The target was the bacterial 50S ribosomal protein L6.

Target sequence: MTPRLEITHTGYRAVLAGKKLQLALGFSHPIEIDPPAGITFTVETPQKLKVSGVDKEVVGEVAAKIRALRVPDPYKAKGVKYAGEYIRRKAGKAGKVGAAKA

Starting minibinder: SEEYEEEQRITIPLIRHMTRLSLRVARNSPNKRELYEEALRNTRESAERYRNELPEVYREAMGLVKEIEEIIRGLQ

Here is the predicted structure of the unmutated complex.
């Protein structure tokens, strides 16, 4: 009931600022997320965070939105993924195709 | 620029969705006024973070501020 998210690049990081989750994901500004009532963010390491709460629908929506902020690039796998999620990797080329995906 | 447009394209739906989620939770709570007021404070603070760097995000957030203010004004 407590989805965990992982950041797959050591240059990206999660930090807890009070109740708020701050995410450095390579944008010009850190992204800051305020938890809805009943939701708690926990940052276990700068690359590992979890979303906790009693309402599983709200927890799932929050976790899905965080993952969507930076979907892992299939060539370098840089981004936010669910813990244990397999990210399909492409061989043989640096970086060009993945930039076209939302 | 192109990078600013991408950040706004990602950030606007995030703020909109998270605010709407917070409002949904508040609507269904016995502490309705308290939770709406918390959402208002958070949304105002979020708007100020983006005021100078991501102006379309700021405008979206201020629109949400006004929506929340109207909700609070109508509580009775």
């Amino acid at each position: 009931m407590t989805p965990r998210l992982e950041i797959t690049h050591t240059g990206y990081r999660a930090v807890l600022a009070g109740k708020k989750l701050q995410l450095a994901l390579g944008f010009s500004h850190p992204i800051e997320i305020d938890p809805p009532a009943g939701i708690t963010f926990t940052v276990e390491t700068p690359q590992k965070l979890k979303v906790s709460g009693v309402d599983k629908e709200v927890v799932g929506e929050v976790a899905a939105k965080i993952r969507a902020l930076r979907v892992p690039d299939p060539y370098k796998a840089k981004g936010v993924k669910y813990a244990g999620e397999y990210i399909r990797r492409k061989a043989g080329k640096a970086g060009k195709v993945g930039a076209a995906k939302a | 620029s192109e990078e600013y447009e991408e950040e706004q394209r990602i950030t606007i739906p995030l703020i909109r969705h998270m605010t709407r989620l917070s409002l949904r939770v508040a609507r269904n709570s016995p502490n309705k006024r308290e939770l709406y007021e918390e959402a208002l404070r958070n949304t105002r603070e979020s708007a100020e973070r983006y005021r100078n760097e991501l102006p379309e995000v700021y405008r979206e957030a201020m629109g949400l501020v006004k929506e929340i203010e109207e909700i609070i004004r109508g509580l009775q």

All structures and binding changes described here were predicted by computer, and none was measured in the lab.

## Step 1: V25Y and E45D

Together, V25Y and E45D ranked lower than the starting design. Val25, in the binder's first helix, had rested against the target's Ala37 and Val58. Tyrosine reached Ala37 and Gly38 but left Val58, and the binder's Leu35 also lost Ala37. In the second helix, Asp45 kept glutamate's salt bridge to target Lys20. New polar contacts formed elsewhere, so the bulky ring's disturbance of the packing was the likelier cost.

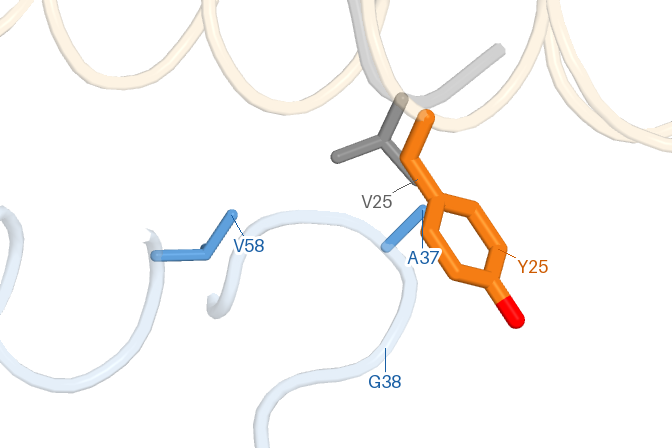
V25Y near target Ala37, Gly38 and Val58, with the old side chain gray, the new one orange and the target blue. The close-ups each come from a single predicted structure, whose polar contacts are dashed; the text counts only contacts that most of the models share.

## Step 2: R24S and E38T

Computed binding went down with R24S and E38T. Arg24, in the first helix, had formed salt bridges with the target's Glu57 and Glu61, whereas the short, neutral serine made no lasting contact. The binder's Glu38 had only grazed target Lys19, so threonine gave up little there. Losing the arginine probably mattered more.

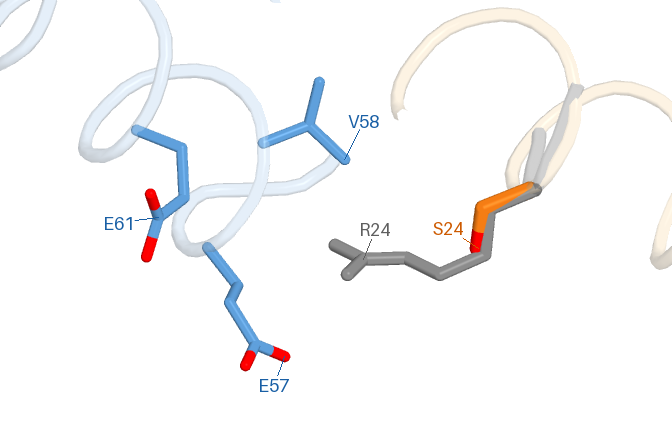
R24S with target Glu57, Val58 and Glu61.

## Step 3: E7K and Y50E

The pair E7K and Y50E came out behind in the prediction. Early in the first helix, Glu7 had lain against target Phe27 and Ser28, hydrogen bonding to Ser28, backbone included. Lysine traded all this for packing and a hydrogen bond with neighboring His29. Binder position 50 was marginal with either residue, which suggested that glutamate's fit to this target loop was the main loss.

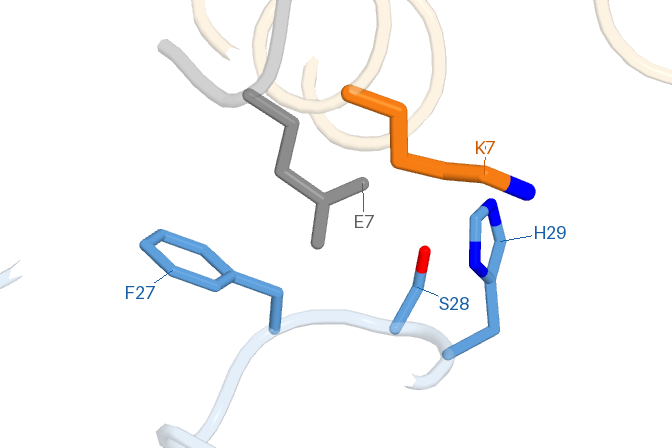
E7K beside target Phe27, Ser28 and His29.

## Step 4: N42E

On its own, N42E was computed to be unfavorable. Asn42, in the second helix, had sat against target Asp34. Glutamate left that contact and formed a salt bridge with target Lys19. An acid may be a poor neighbor for Asp34, and a new charge pair did not guarantee a gain.

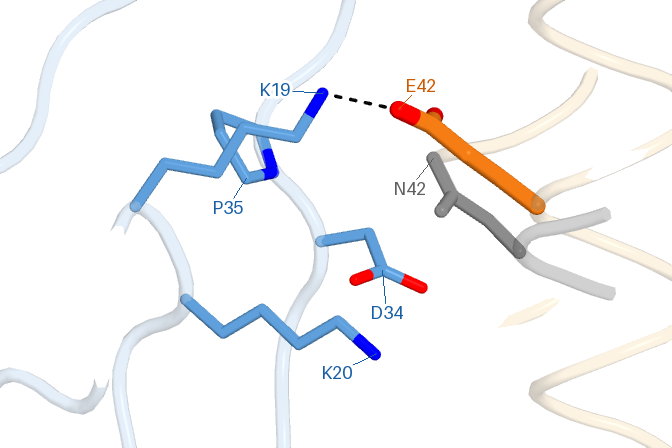
N42E among target Lys19, Lys20, Asp34 and Pro35.

## Step 5: E6N and R24I

With E6N and R24I, the design ranked lower. The binder's Glu6 had only brushed target Arg70, and asparagine had no stable partner. Isoleucine at 24, like serine, lost the salt bridges to target Glu57 and Glu61. Neither arginine swap was tested alone, but both pointed to a need for a long, positive side chain facing these acids.

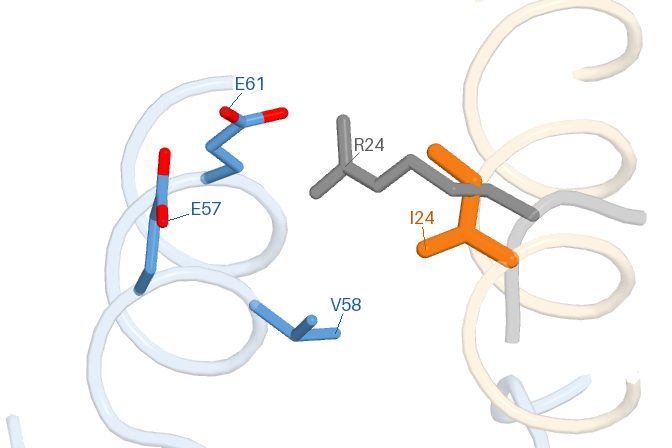
R24I with target Glu57, Val58 and Glu61.

## Step 6: L14R and M18F

Combining L14R and M18F sent computed binding down. In the first helix, Leu14 had nestled against target Ile33 and Leu69. Arginine kept these, adding Ile31 and a hydrogen bond to the Glu32 backbone. Phenylalanine at 18 retained methionine's contacts with target Ile33 and Val62 but exchanged Pro36 for Lys65. Either a charge on this hydrophobic patch or a rigid ring replacing a flexible chain could have been responsible.

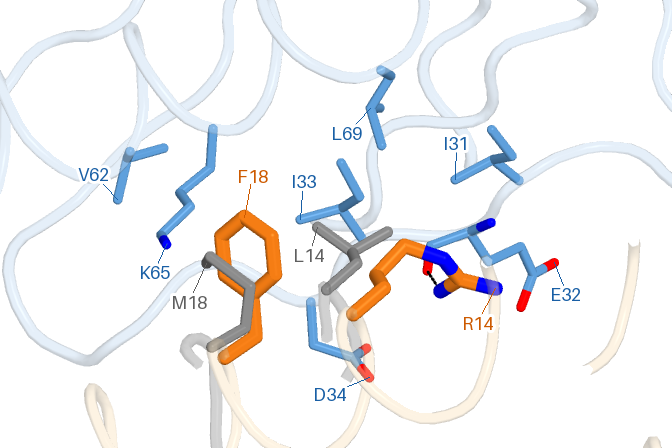
M18F and L14R against target Ile31, Glu32, Ile33, Asp34, Val62, Lys65 and Leu69.

## Step 7: E53I and Y58H

The design with E53I and Y58H came out ahead in the prediction. Glu53, in a binder loop, had packed against and hydrogen bonded to target His29, which isoleucine only skimmed. Position 58, in the binder's third helix, had no persistent target contact before or after. The contacts did not explain the gain, and neither swap could be credited alone. Both were carried forward into the best design so far.

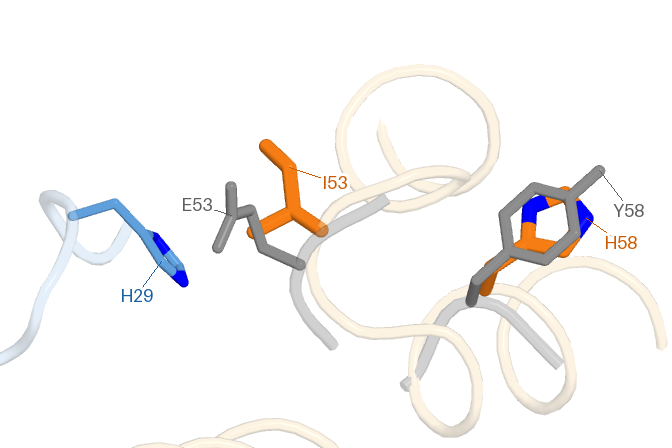
E53I and Y58H, shown with target His29.

## Step 8: I53L

I53L left the ranking essentially unchanged. Leucine lay more fully against target His29 than isoleucine had, while the binder's Glu45 came near the like-charged target Asp34. The loop seemed to accept either hydrophobic shape, and Ile53 stayed.

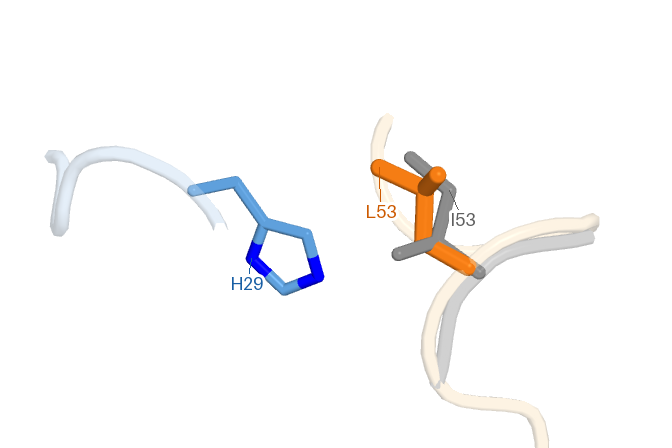
I53L next to target His29.

## Step 9: L21A

Computed binding fell sharply with L21A. From the first helix, Leu21 had spanned the target's loop residue Pro36 and the helical Val58 and Glu61. Alanine reached only Pro36, probably leaving a gap in the heart of the interface. Since the swap came alone, it was strong evidence for the leucine's importance.

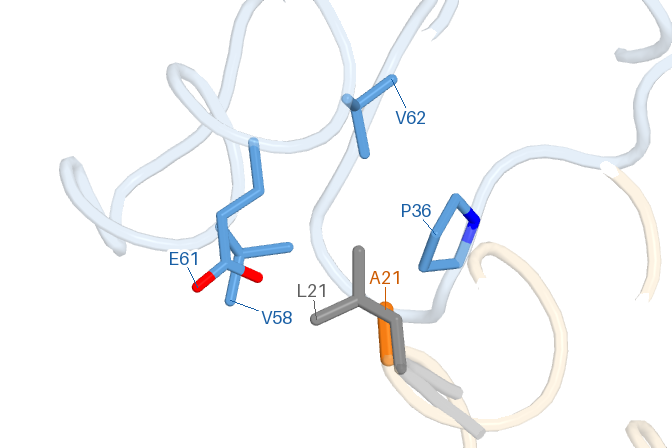
L21A facing target Pro36, Val58, Glu61 and Val62.

## Step 10: T11N

T11N ranked higher than the best design so far and was kept. Thr11, in the first helix, had made no consistent contact, and asparagine only lightly touched target Ile31. Elsewhere, the binder's Glu7 gained a hydrogen bond to the backbone of target His29, and its Ser46 gained one to target Asp34. The benefit may therefore have been indirect, through a small change in how the binder sat.

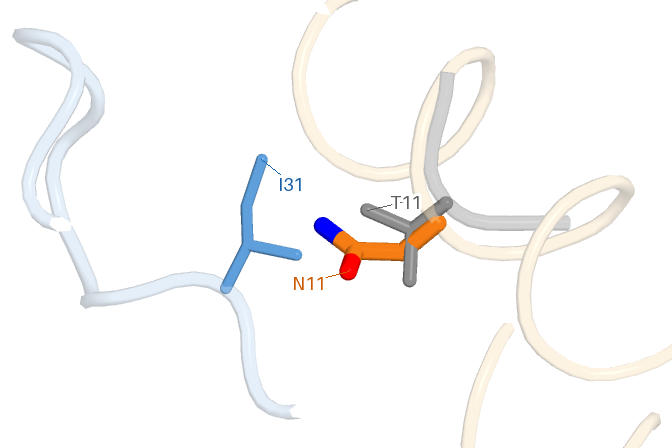
T11N near target Ile31.

## Step 11: P13D and H17F

P13D with H17F was computed to be favorable, and both swaps were retained. In the preceding design, His17 had leaned on target Lys65. Phenylalanine covered both Lys65 and Glu61, whose carbon stems can support a nonpolar ring. Asp13, like the proline, scarcely met Lys65, but removing proline may have steadied the first helix. Either effect could have outweighed a hydrogen bond lost between binder Glu7 and target His29.

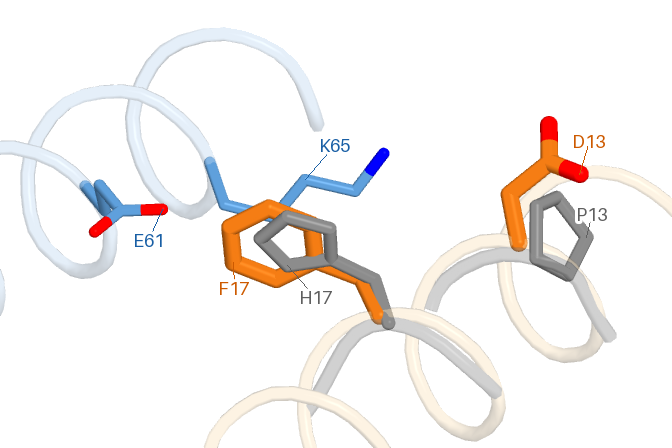
H17F and P13D beside target Glu61 and Lys65.

## Step 12: S22A

The prediction hardly moved with S22A. Serine and alanine at this first-helix position both rested on target Pro36, so the hydroxyl appeared dispensable. Ser22 remained.

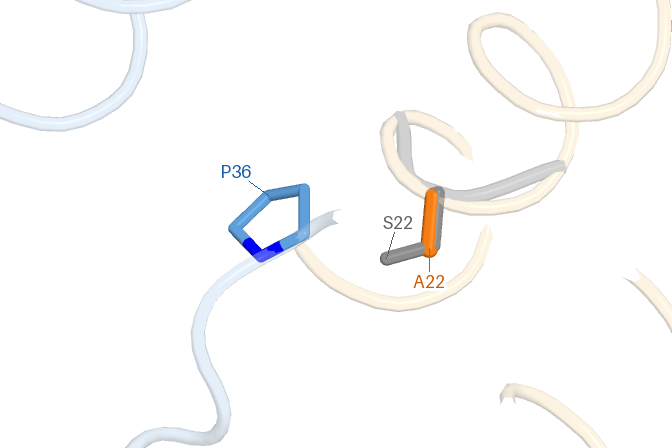
S22A against target Pro36.

## Step 13: F17R and L21I

F17R and L21I together came out behind the best design so far in the prediction. Arginine at 17 lost the packing on target Glu61 and put a positive charge near target Lys65. Isoleucine at 21 kept target Pro36 and Glu61 but exchanged Val58 for Val62. Charge repulsion was a plausible cause, as was the loss of Val58, which alanine at 21 had also failed to reach.

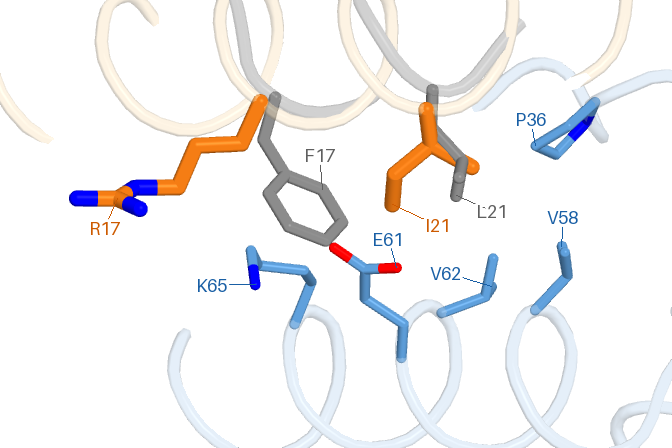
L21I and F17R with target Pro36, Val58, Glu61, Val62 and Lys65.

## Step 14: L14E and R49E

Swapping in L14E and R49E lowered computed binding. Glutamate at 14 still lay on target Ile33 and Leu69 and shifted from Lys65 to Ile31, placing a charge among nonpolar residues. In the second helix, Arg49 had formed a salt bridge with target Glu32. Glu49 paired with target Lys20 instead but remained near Glu32, now with the same charge. Either mismatch may have hurt.

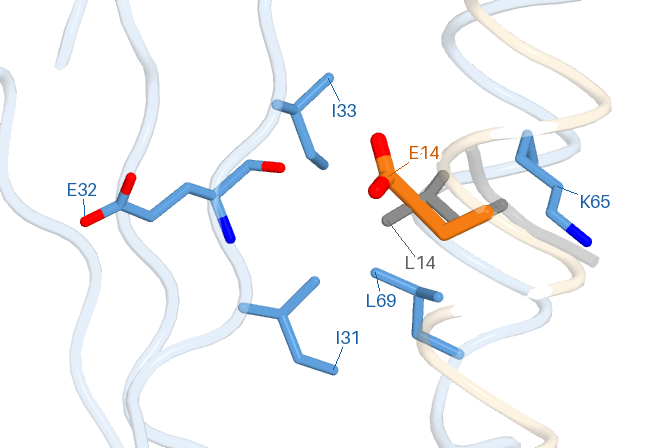
L14E among target Ile31, Glu32, Ile33, Lys65 and Leu69.

## Step 15: E45M

E45M ranked about level with the best design so far and was not adopted. The binder's Glu45 had formed a salt bridge with target Lys20, which methionine merely brushed. That charge pair apparently contributed little, perhaps because water competes well for such groups.

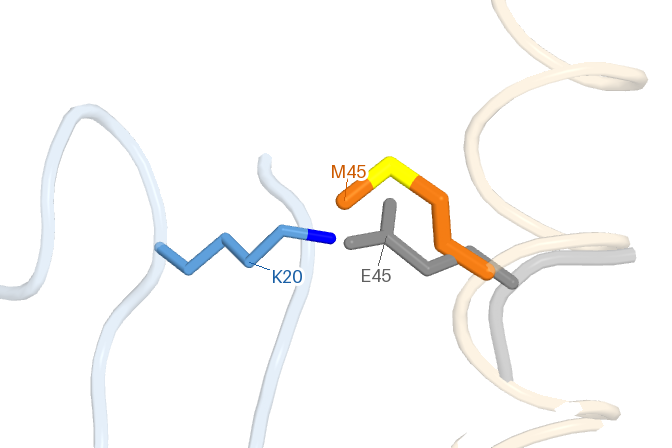
E45M near target Lys20.

## Step 16: E7Y and L14F

The combination of E7Y and L14F was computed to be strongly unfavorable. Tyr7 touched target Phe27 and His29 and hydrogen bonded to the His29 and Pro30 backbone, but abandoned Ser28, as lysine had. Phe14 kept leucine's partners and added target Ile66, while the binder's Met18 lost target Ile33. The larger ring may have displaced its neighbor, although the damage could not be divided between the swaps.

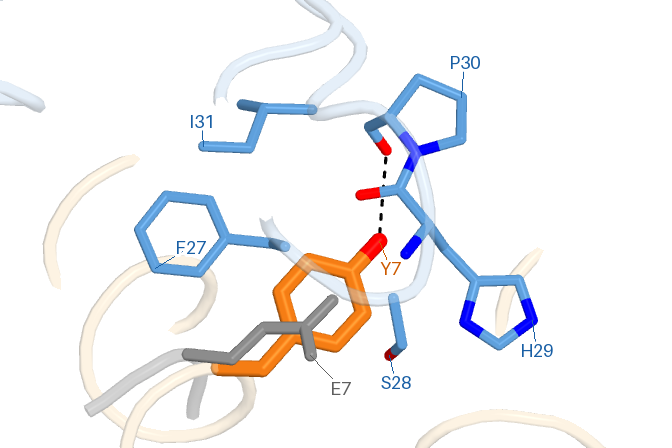
E7Y along target Phe27, Ser28, His29, Pro30 and Ile31.

## The resulting design

The best design overall carried T11N, P13D, H17F, E53I and Y58H. It ranked far higher than the start, and its interface was predicted with confidence.

Final sequence: SEEYEEEQRINIDLIRFMTRLSLRVARNSPNKRELYEEALRNTRESAERYRNILPEVHREAMGLVKEIEEIIRGLQ

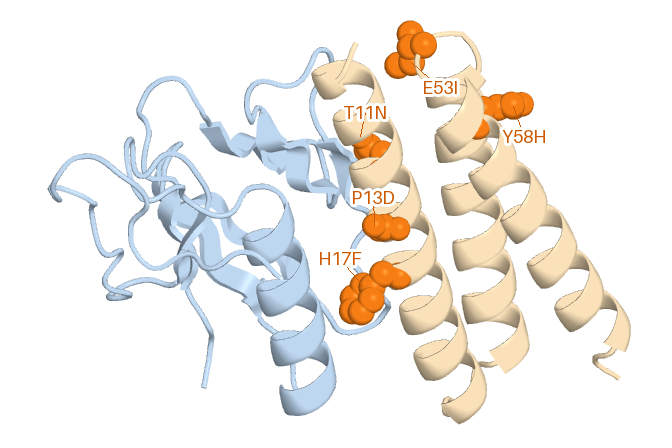
The final complex, with the target pale blue, the binder pale orange and side chains that differ from the start as orange spheres.

## What this target wants

The predictions favored a first helix with a well-fitted hydrophobic face. Binder Leu21, against target Pro36, Val58 and Glu61, had the clearest support. Leu14, Met18 and Val25 extended that face across target Ile33, Leu69, Val62 and Ala37, with Phe17 over Glu61 and Lys65. On either side, the predictions favored binder Glu7 hydrogen bonding to the target's Ser28 loop and Arg24 pairing with target Glu61. In the second helix, they preferred neutral Asn42 beside target Asp34 and retained Arg49 opposite Glu32.

Asn11 helped despite little direct contact, while Asp13, Phe17, Ile53 and His58 were supported only through paired swaps. Binder positions 22, 45 and 53 tolerated alanine, methionine and leucine, respectively.

The predictions argued against shrinking Leu21 or putting an acid at binder position 42. Less certainly, because those swaps came in pairs, they disfavored replacing Glu7 or Arg24, charging position 14, placing aromatic rings at 14, 18 or 25, and facing target Lys65 or Glu32 with a like charge.